Side-chain changes in a minibinder against 4-hydroxybenzoyl-CoA thioesterase

The target was 4-hydroxybenzoyl-CoA thioesterase from Actinomycetes.

Target sequence: MTATTDPGDHFAYRHTVAFAETDLCGTADYVTYMNWQGRCRREFLREAFGLAEEGADGTRLFTLQVDCELLEVVKALDQLSIRMRVADIGHTEFDLVFEYVKEDGEVLVARGRQRVAVMSGPPTAPVPALIPDVLARALALYAAGSRPSAGRQI

Starting minibinder: GIELSARVLEEPFRDERGEMARIIIDLFSKETGALLQRITITFRRKYLPEPRRPVAAFVRRVLQ

This is the structural model for those sequences.
């Protein structure tokens, strides 16, 4: 096992823990860990495919569920690789699976997961929408290579 | 625009390596009562952040 994986296995977002992201005890809190999931997702959408979370046609990504499991503390100046894969791709929803790795020693310090839904319509009355083809193709690059679960019919 | 309310639960538990905690934050539409988002944070108690600050700050940030 090397520190580098096949680009088709995961998207990696590298982050150096800022001093401002830690408290007086010198460690990051769990809100900060969840913010890093959001940064990783935004970078995936921008760097890989030029996508924004809100398209010109009014399609948007809604985060339905966020999970984070903290395994080890991190401190200022730690260099993290936040590695993202895609799972359970349905017609209107998909999951993002995160591993937070401290690069010194390749130590897994946290795991995360999001359930994300594609929505359209006015912001006050959003409705589920099909995953756009360009997004579906970007997601497929980082899927586990297995078929999605039974898929949601929409 | 949308008015939100929050429900926060903290569930202690143990695994083979020691004491754990799980914080569940549910955000609801005040207008419809529908659950819009669930956030779950699991951590070892030895890594416990300041309990008051992280939960309260997160709820305020989402409700802004």
């Amino acid at each position: 096992m090397t520190a580098t994986t096949d680009p088709g296995d995961h998207f990696a977002y590298r982050h150096t823990v800022a001093f401002a992201e830690t408290d007086l005890c010198g460690t990051a809190d769990y809100v900060t860990y969840m913010n890093w999931q959001g940064r990783c997702r935004r970078e995936f959408l921008r760097e890989a495919f030029g996508l924004a979370e809100e398209g010109a046609d009014g399609t948007r990504l809604f985060t339905l569920q966020v999970d984070c499991e903290l395994l080890e503390v991190v401190k200022a100046l730690d260099q993290l690789s936040i590695r993202m894969r895609v799972a359970d791709i349905g017609h209107t929803e998909f999951d993002l699976v995160f591993e937070y790795v401290k690069e010194d020693g390749e130590v897994l310090v946290a795991r995360g997961r999001q359930r994300v839904a594609v929505m359209s319509g006015p912001p006050t009355a959003p409705v589920p929408a099909l995953i756009p083809d360009v997004l579906a193709r970007a997601l497929a690059l980082y899927a586990a290579g297995s078929r999605p679960s039974a898929g949601r019919q929409i | 625009g949308i008015e939100l309310s929050a429900r926060v639960l903290e569930e202690p538990f143990r695994d083979e390596r020691g004491e754990m905690a799980r914080i569940i934050i549910d955000l609801f539409s005040k207008e419809t009562g529908a659950l819009l988002q669930r956030i779950t944070i699991t951590f070892r108690r030895k890594y416990l952040p300041e309990p008051r600050r992280p939960v309260a700050a997160f709820v305020r940030r989402v409700l802004q």

All structures and binding effects described here were computed, and none was measured.

The first candidate carried R44I, in the binder's third strand, and predicted binding was essentially unchanged. The arginine had only grazed target L70, and the isoleucine made similarly faint contact with target L70 and L71. A hydrophobic side chain suits leucine neighbors in principle, but this one apparently sat too far out to bury much surface. The starting design remained the parent.

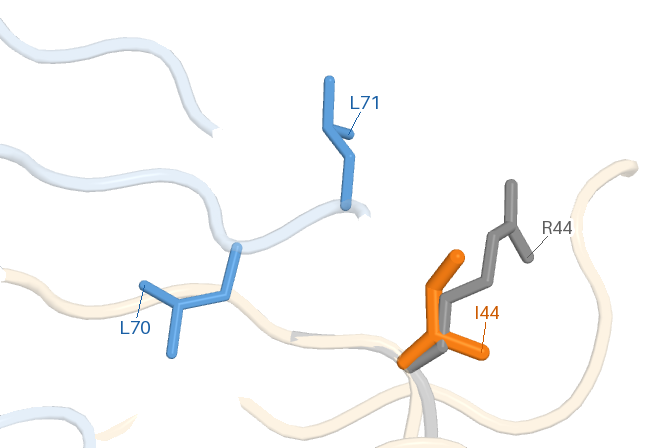
R44I beside target L70 and L71, with the old side chain in gray, the new one in orange and target residues in blue. In every panel, a dashed line is a polar contact in that particular model; the description keeps to bonds found in a majority of the models.

I2K, in the loop at the binder's N-terminus, also made no appreciable difference to the calculation. The isoleucine had rested against target T124, whereas the lysine found no lasting partner. Elsewhere, binder V55 came into contact with target Y30 as binder I23 lost it. The contact with T124 seemed dispensable, and the change was not kept.

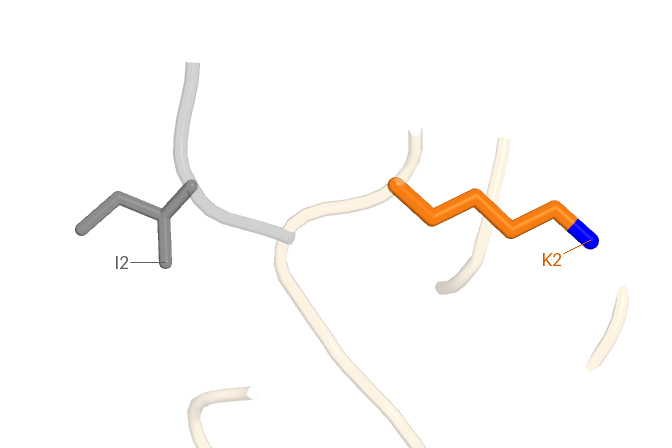
I2K, with the old binder laid onto the new pose and no target residue near enough to draw.

T40G removed a side chain from the third strand, and the modelled interaction stayed about as strong as the parent's. Threonine and glycine both formed backbone hydrogen bonds with target V66 and C68. Such pairing between strands uses main-chain atoms, which probably explains why it survived the loss of the side chain. The parent kept its threonine.

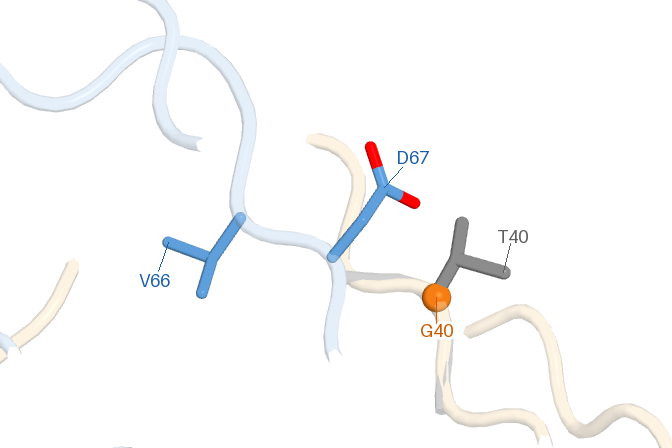
T40G with target V66 and D67.

The next candidate combined R38W/F43H, both in the third strand, and was expected to be a much weaker binder. In the parent, R38 paired with the backbone of target L64 and V66 and lay against Q65, while binder F43 met target L70. The candidate could not be placed reliably on the target, so its contacts offered no explanation. A bulky tryptophan or a more polar ring beside the leucine might have disturbed the strand, but their effects could not be separated. Both changes were dropped.

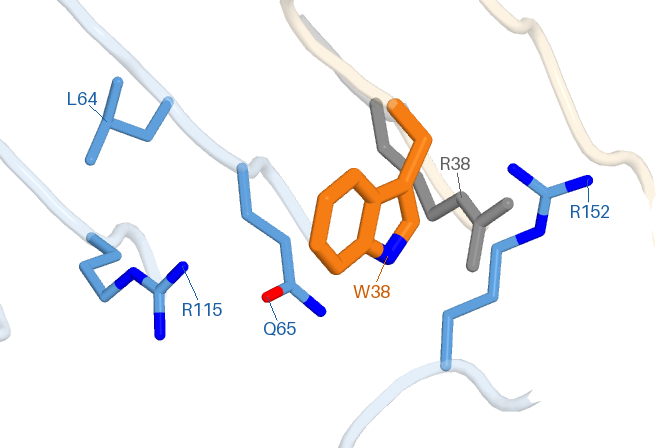
R38W, one change of the pair, with target L64, Q65, R115 and R152.

With T42N, predicted binding was weaker. The threonine had continued the third strand's backbone pairing at target C68 and L70 and had touched E69, but with asparagine the binding arrangement became uncertain. Threonine's branched side chain favors an extended strand and asparagine generally does so less, which may have mattered at this point in the pairing. T42 was retained.

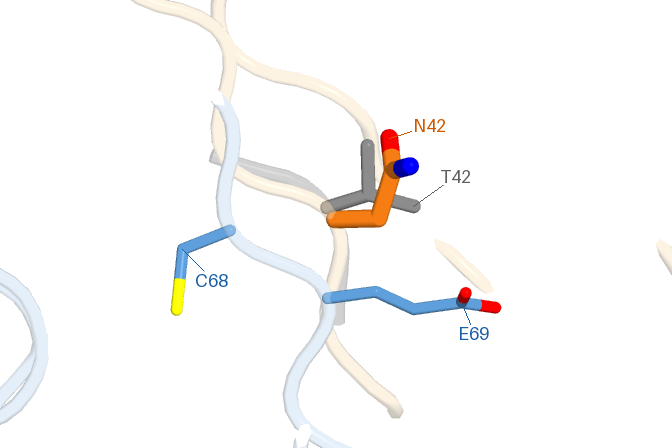
T42N next to target C68 and E69.

Q37L, earlier in the same strand, was favored by the calculation. The glutamine had made a hydrogen bond to the backbone of target T63, while the leucine settled along target T63, L64 and Q65. Binder V55 also gained contact with target Y30, although binder I23 lost Y30 and binder I41 lost target M34. A close nonpolar fit along this stretch of target strand appeared to be worth more than the hydrogen bond, for which water could compete. This candidate became the parent.

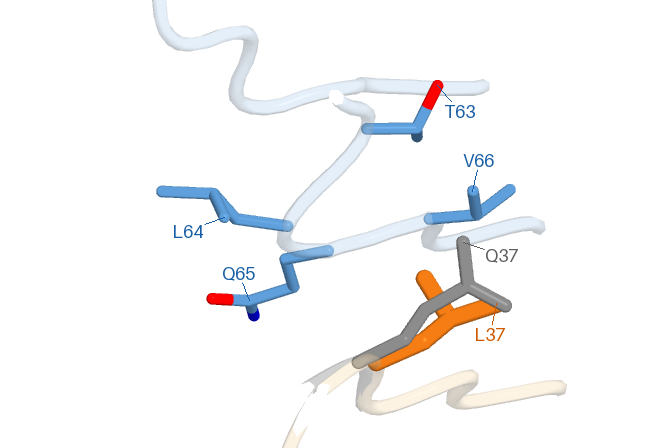
Q37L with target T63, L64, Q65 and V66.

When T40D was made in the new parent, the modelled interface deteriorated. In this background the threonine formed a hydrogen bond with target D67 in addition to its backbone pairing with V66 and C68. Aspartate preserved the pairing but pressed a negative charge against D67, and contact with target Y30 shifted from binder V55 to F58. Since glycine had been tolerated earlier, repulsion between the acids was a likelier cause than the absence of threonine. The change was rejected.

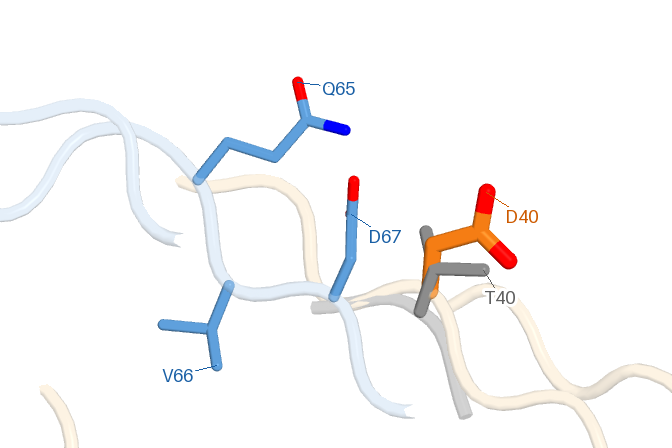
T40D with target Q65, V66 and D67.

L37H/R38E altered adjacent residues of the third strand and was strongly disfavored by the calculation. The parent's L37 lay along target T63 to Q65, and its R38 was paired with the backbone of target L64 and V66. No dependable arrangement emerged for the candidate. Histidine may have given up the leucine's nonpolar fit, and glutamate reversed a charge on a strand facing an acidic stretch of the target, but neither was tested alone. The parent was left as it was.

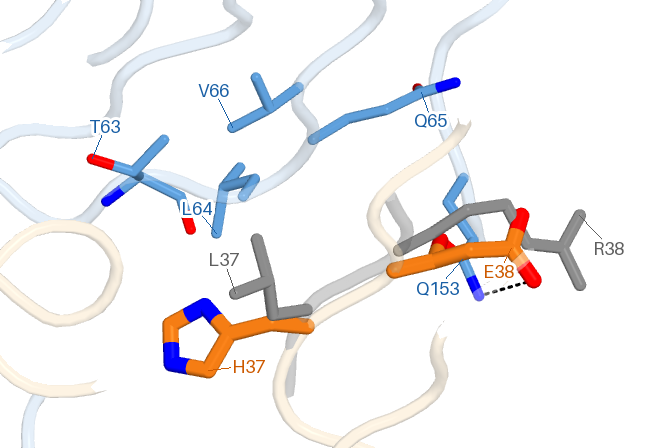
L37H/R38E with target T63, L64, Q65, V66 and Q153.

P54Q, in the binder's helix, left predicted binding about level. The proline had sat against target D29 and Y30. Glutamine held both contacts and added hydrogen bonding with Y30, involving the backbone of each residue. New hydrogen bonds often do little more than replace those made with water, which may be why they brought no clear gain. The candidate was not adopted.

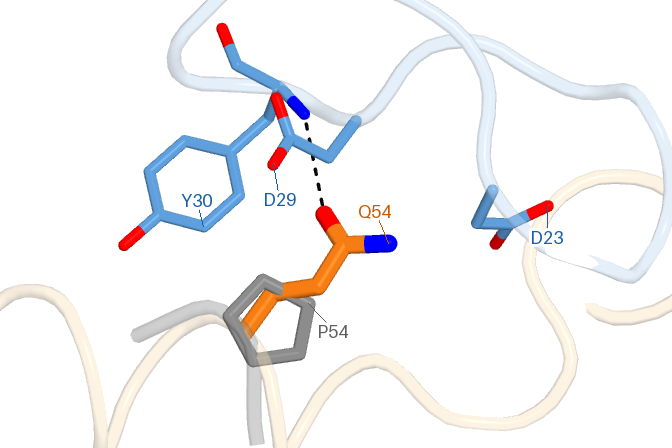
P54Q near target D23, D29 and Y30.

P54K put lysine at the same position and was neither favored nor disfavored. It too stayed against target D29 and Y30, and it added a hydrogen bond from its backbone to Y30 and a salt bridge with target D23. The attraction may have been offset by the cost of desolvating and ordering a flexible, charged side chain. Proline stayed in the parent.

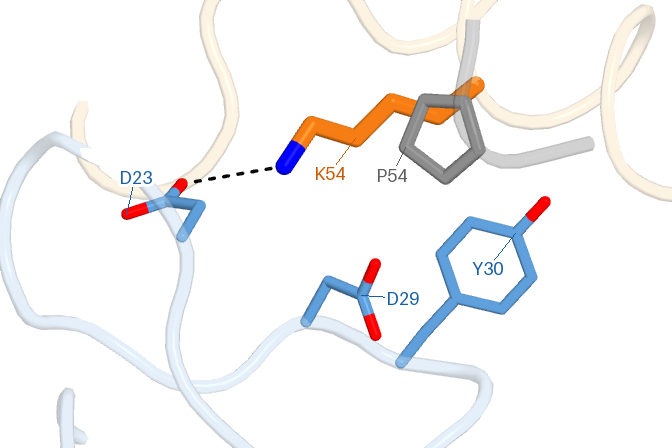
P54K near target D23, D29 and Y30.

After Y47E, in the loop following the third strand, the modelled interaction was much the same. The tyrosine had lain against target L71, E72 and V73 and formed a hydrogen bond with E72. Glutamate only brushed L71 and V73, while binder L48 picked up contact with V73. Either that neighbor compensated or the tyrosine had contributed less than its contacts suggested. The change was set aside.

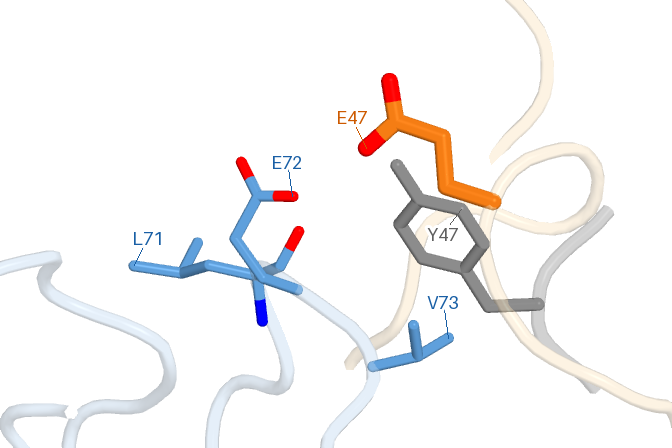
Y47E with target L71, E72 and V73.

The helix candidate F58M was expected to bind about as well as the parent. Phenylalanine had contacted target V31, and methionine reached both V31 and Y30. Binder I41 gained contact with target M34 and binder R61 with target V31, while binder V55 lost Y30. A flexible hydrophobic side chain seemed able to stand in for the ring, but it offered no advantage and F58 stayed.

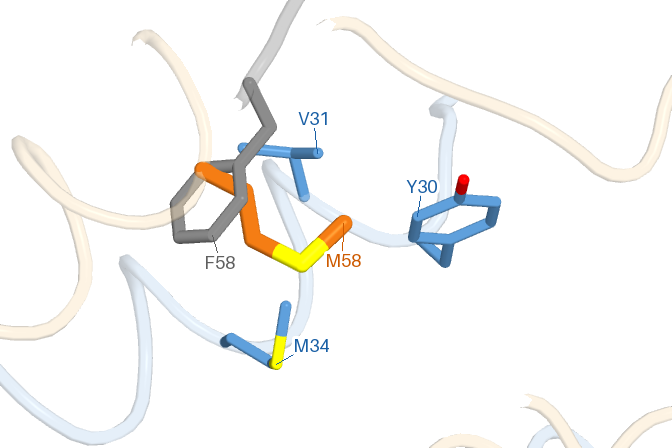
F58M with target Y30, V31 and M34.

F43K, back in the third strand, had little effect on predicted binding. Lysine lay against target L70 as phenylalanine had, presumably through the hydrocarbon part of its side chain. A salt bridge appeared between binder R17 and target E69, and binder I41 met target M34. The change was not kept, but it suggested that the loss of phenylalanine was not in itself enough to explain the result for R38W/F43H.

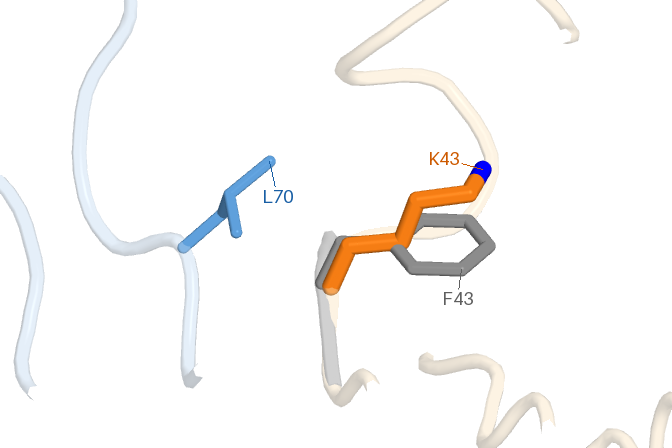
F43K beside target L70.

R61K, toward the end of the helix, left the modelled interface no better and no worse. In this parent the arginine made only marginal contact with target V31, and the lysine made no persistent contact with the target at all. The exchange conserved the charge at a position with apparently little to lose, and it was not carried forward.

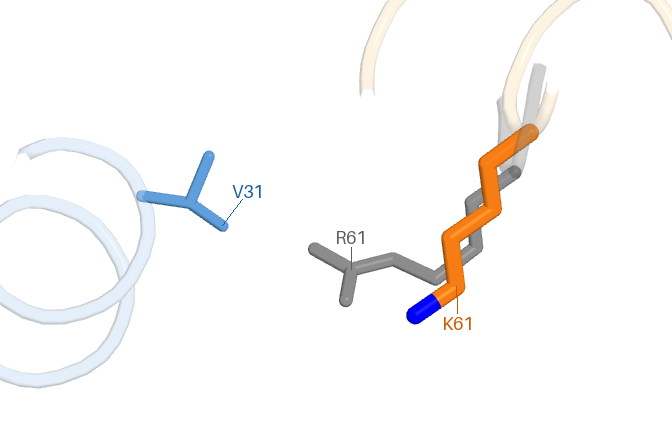
R61K with target V31.

With P51M, in the early part of the helix, the modelled interaction got stronger. Proline had scarcely reached target Y30, whereas the longer methionine lay against it. Methionine's flexible, polarizable side chain suits an aromatic ring, so better coverage of Y30 was a plausible cause. Other contacts shifted too: binder I41 met target L70, binder Y47 lost its packing against target E72 and V73, and binder R17 formed a salt bridge with target E69 while approaching the like charge of target R111. This candidate, now carrying Q37L/P51M, became the parent.

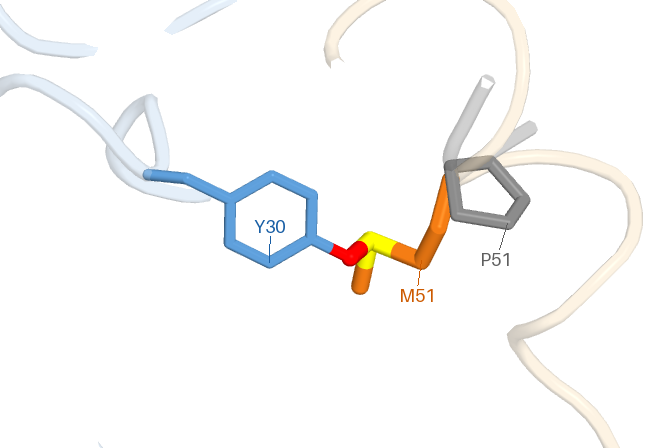
P51M beside target Y30.

R17Y/L37D paired a loop change with a third-strand change, and predicted binding was far weaker. In the parent, R17 sat between the attraction of target E69 and the repulsion of target R111, and L37 covered target T63 to Q65. The candidate's placement was too uncertain for new contacts to be read. Aspartate was a reasonable suspect, being a short, charged residue and a poor strand former at a site where leucine had helped, although the pair did not isolate it. Neither change was kept.

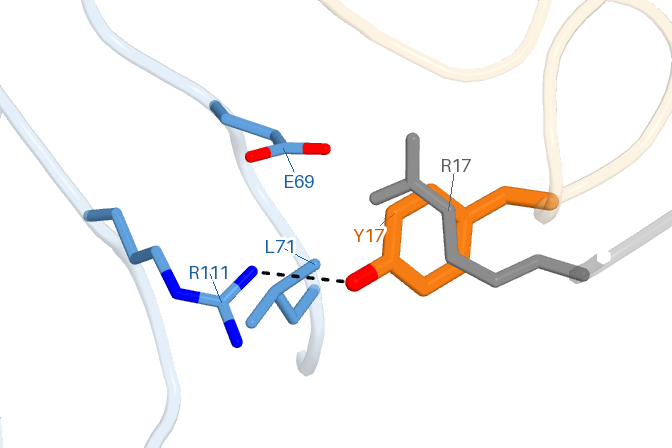
R17Y, one change of the pair, with target E69, L71 and R111.

R17E reversed the charge of that loop residue alone, and the calculation rated it about equal to the parent. The salt bridge with target E69 gave way to a glancing contact, and the unfavorable approach to target R111 disappeared as well. Those effects may have cancelled, or both may have been small. R17 was retained, and its tolerance of so drastic a change pointed further toward L37D as the problem in the preceding candidate.

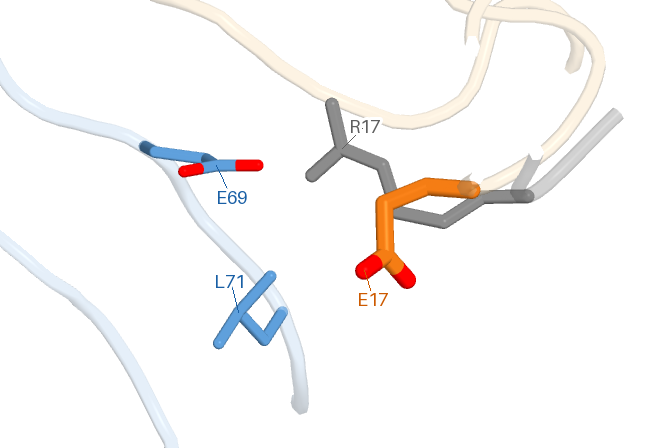
R17E with target E69 and L71.

P54Q/V55T changed adjacent helix residues, and this candidate was expected to be a much stronger binder. The parent's proline and valine had both made simple packing contact with target Y30. Glutamine lay against target D29 and Y30 and formed a hydrogen bond to the Y30 backbone, while threonine, similar in shape to valine but bearing a hydroxyl, also hydrogen-bonded to Y30. Binder M51 additionally reached target L70. The gain came even though binder E50 moved near the like charge of target D23 and binder T40 lost its hydrogen bond to target D67. P54Q alone had been neutral, which hinted at a role for V55T, but that test preceded P51M and V55T was never made alone. The credit therefore belonged to the pair, and both changes were kept.

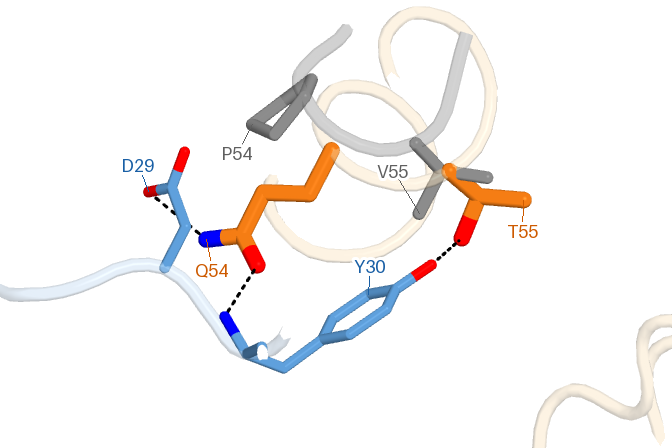
P54Q/V55T with target D29 and Y30.

That candidate was the best overall. It differed from the starting design by Q37L/P51M/P54Q/V55T, its predicted binding was far stronger, and its interface was modelled with confidence.

Final minibinder: GIELSARVLEEPFRDERGEMARIIIDLFSKETGALLLRITITFRRKYLPEMRRQTAAFVRRVLQ

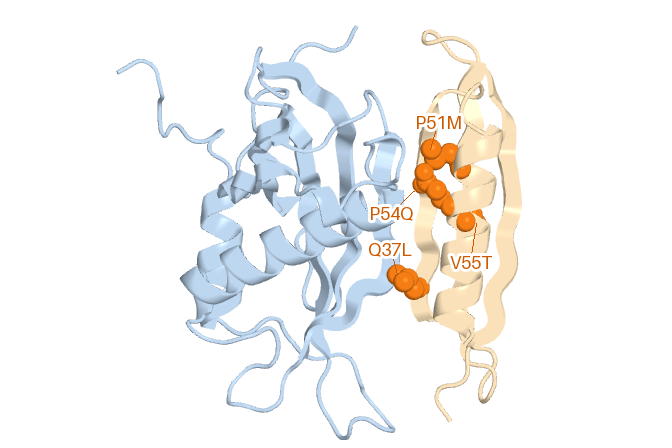
The whole final complex, with the target in pale blue, the binder in pale orange and the side chains that differ from the start as orange spheres.

Taken together, the predictions favored a binder that paired its third strand with the target strand from L64 to L70, through the backbone of binder R38, T40 and T42. Hydrophobic binder side chains alternated with those residues: L37 against target T63 to Q65, I39 against target M34, and I41 against target Y30 and L70. Leucine was preferred to glutamine at position 37, while the two isoleucines were never varied.

The calculation also favored surrounding target Y30 with the binder's helix, using methionine at position 51 for nonpolar contact and glutamine and threonine together at 54 and 55 for hydrogen bonds. Either phenylalanine or methionine served at binder position 58, beside target V31. The single changes tried at binder positions 2, 17, 43, 44, 47 and 61 made little predicted difference, and an added salt bridge to target D23 brought no clear benefit.

Every disfavored candidate had altered the paired strand. The predictions argued against an acid at binder position 40 facing target D67, against asparagine at 42, and against the combinations R38W/F43H, L37H/R38E and R17Y/L37D. They favored keeping that strand's pairing intact, with a nonpolar residue at 37, and combining close packing with hydrogen bonds around target Y30.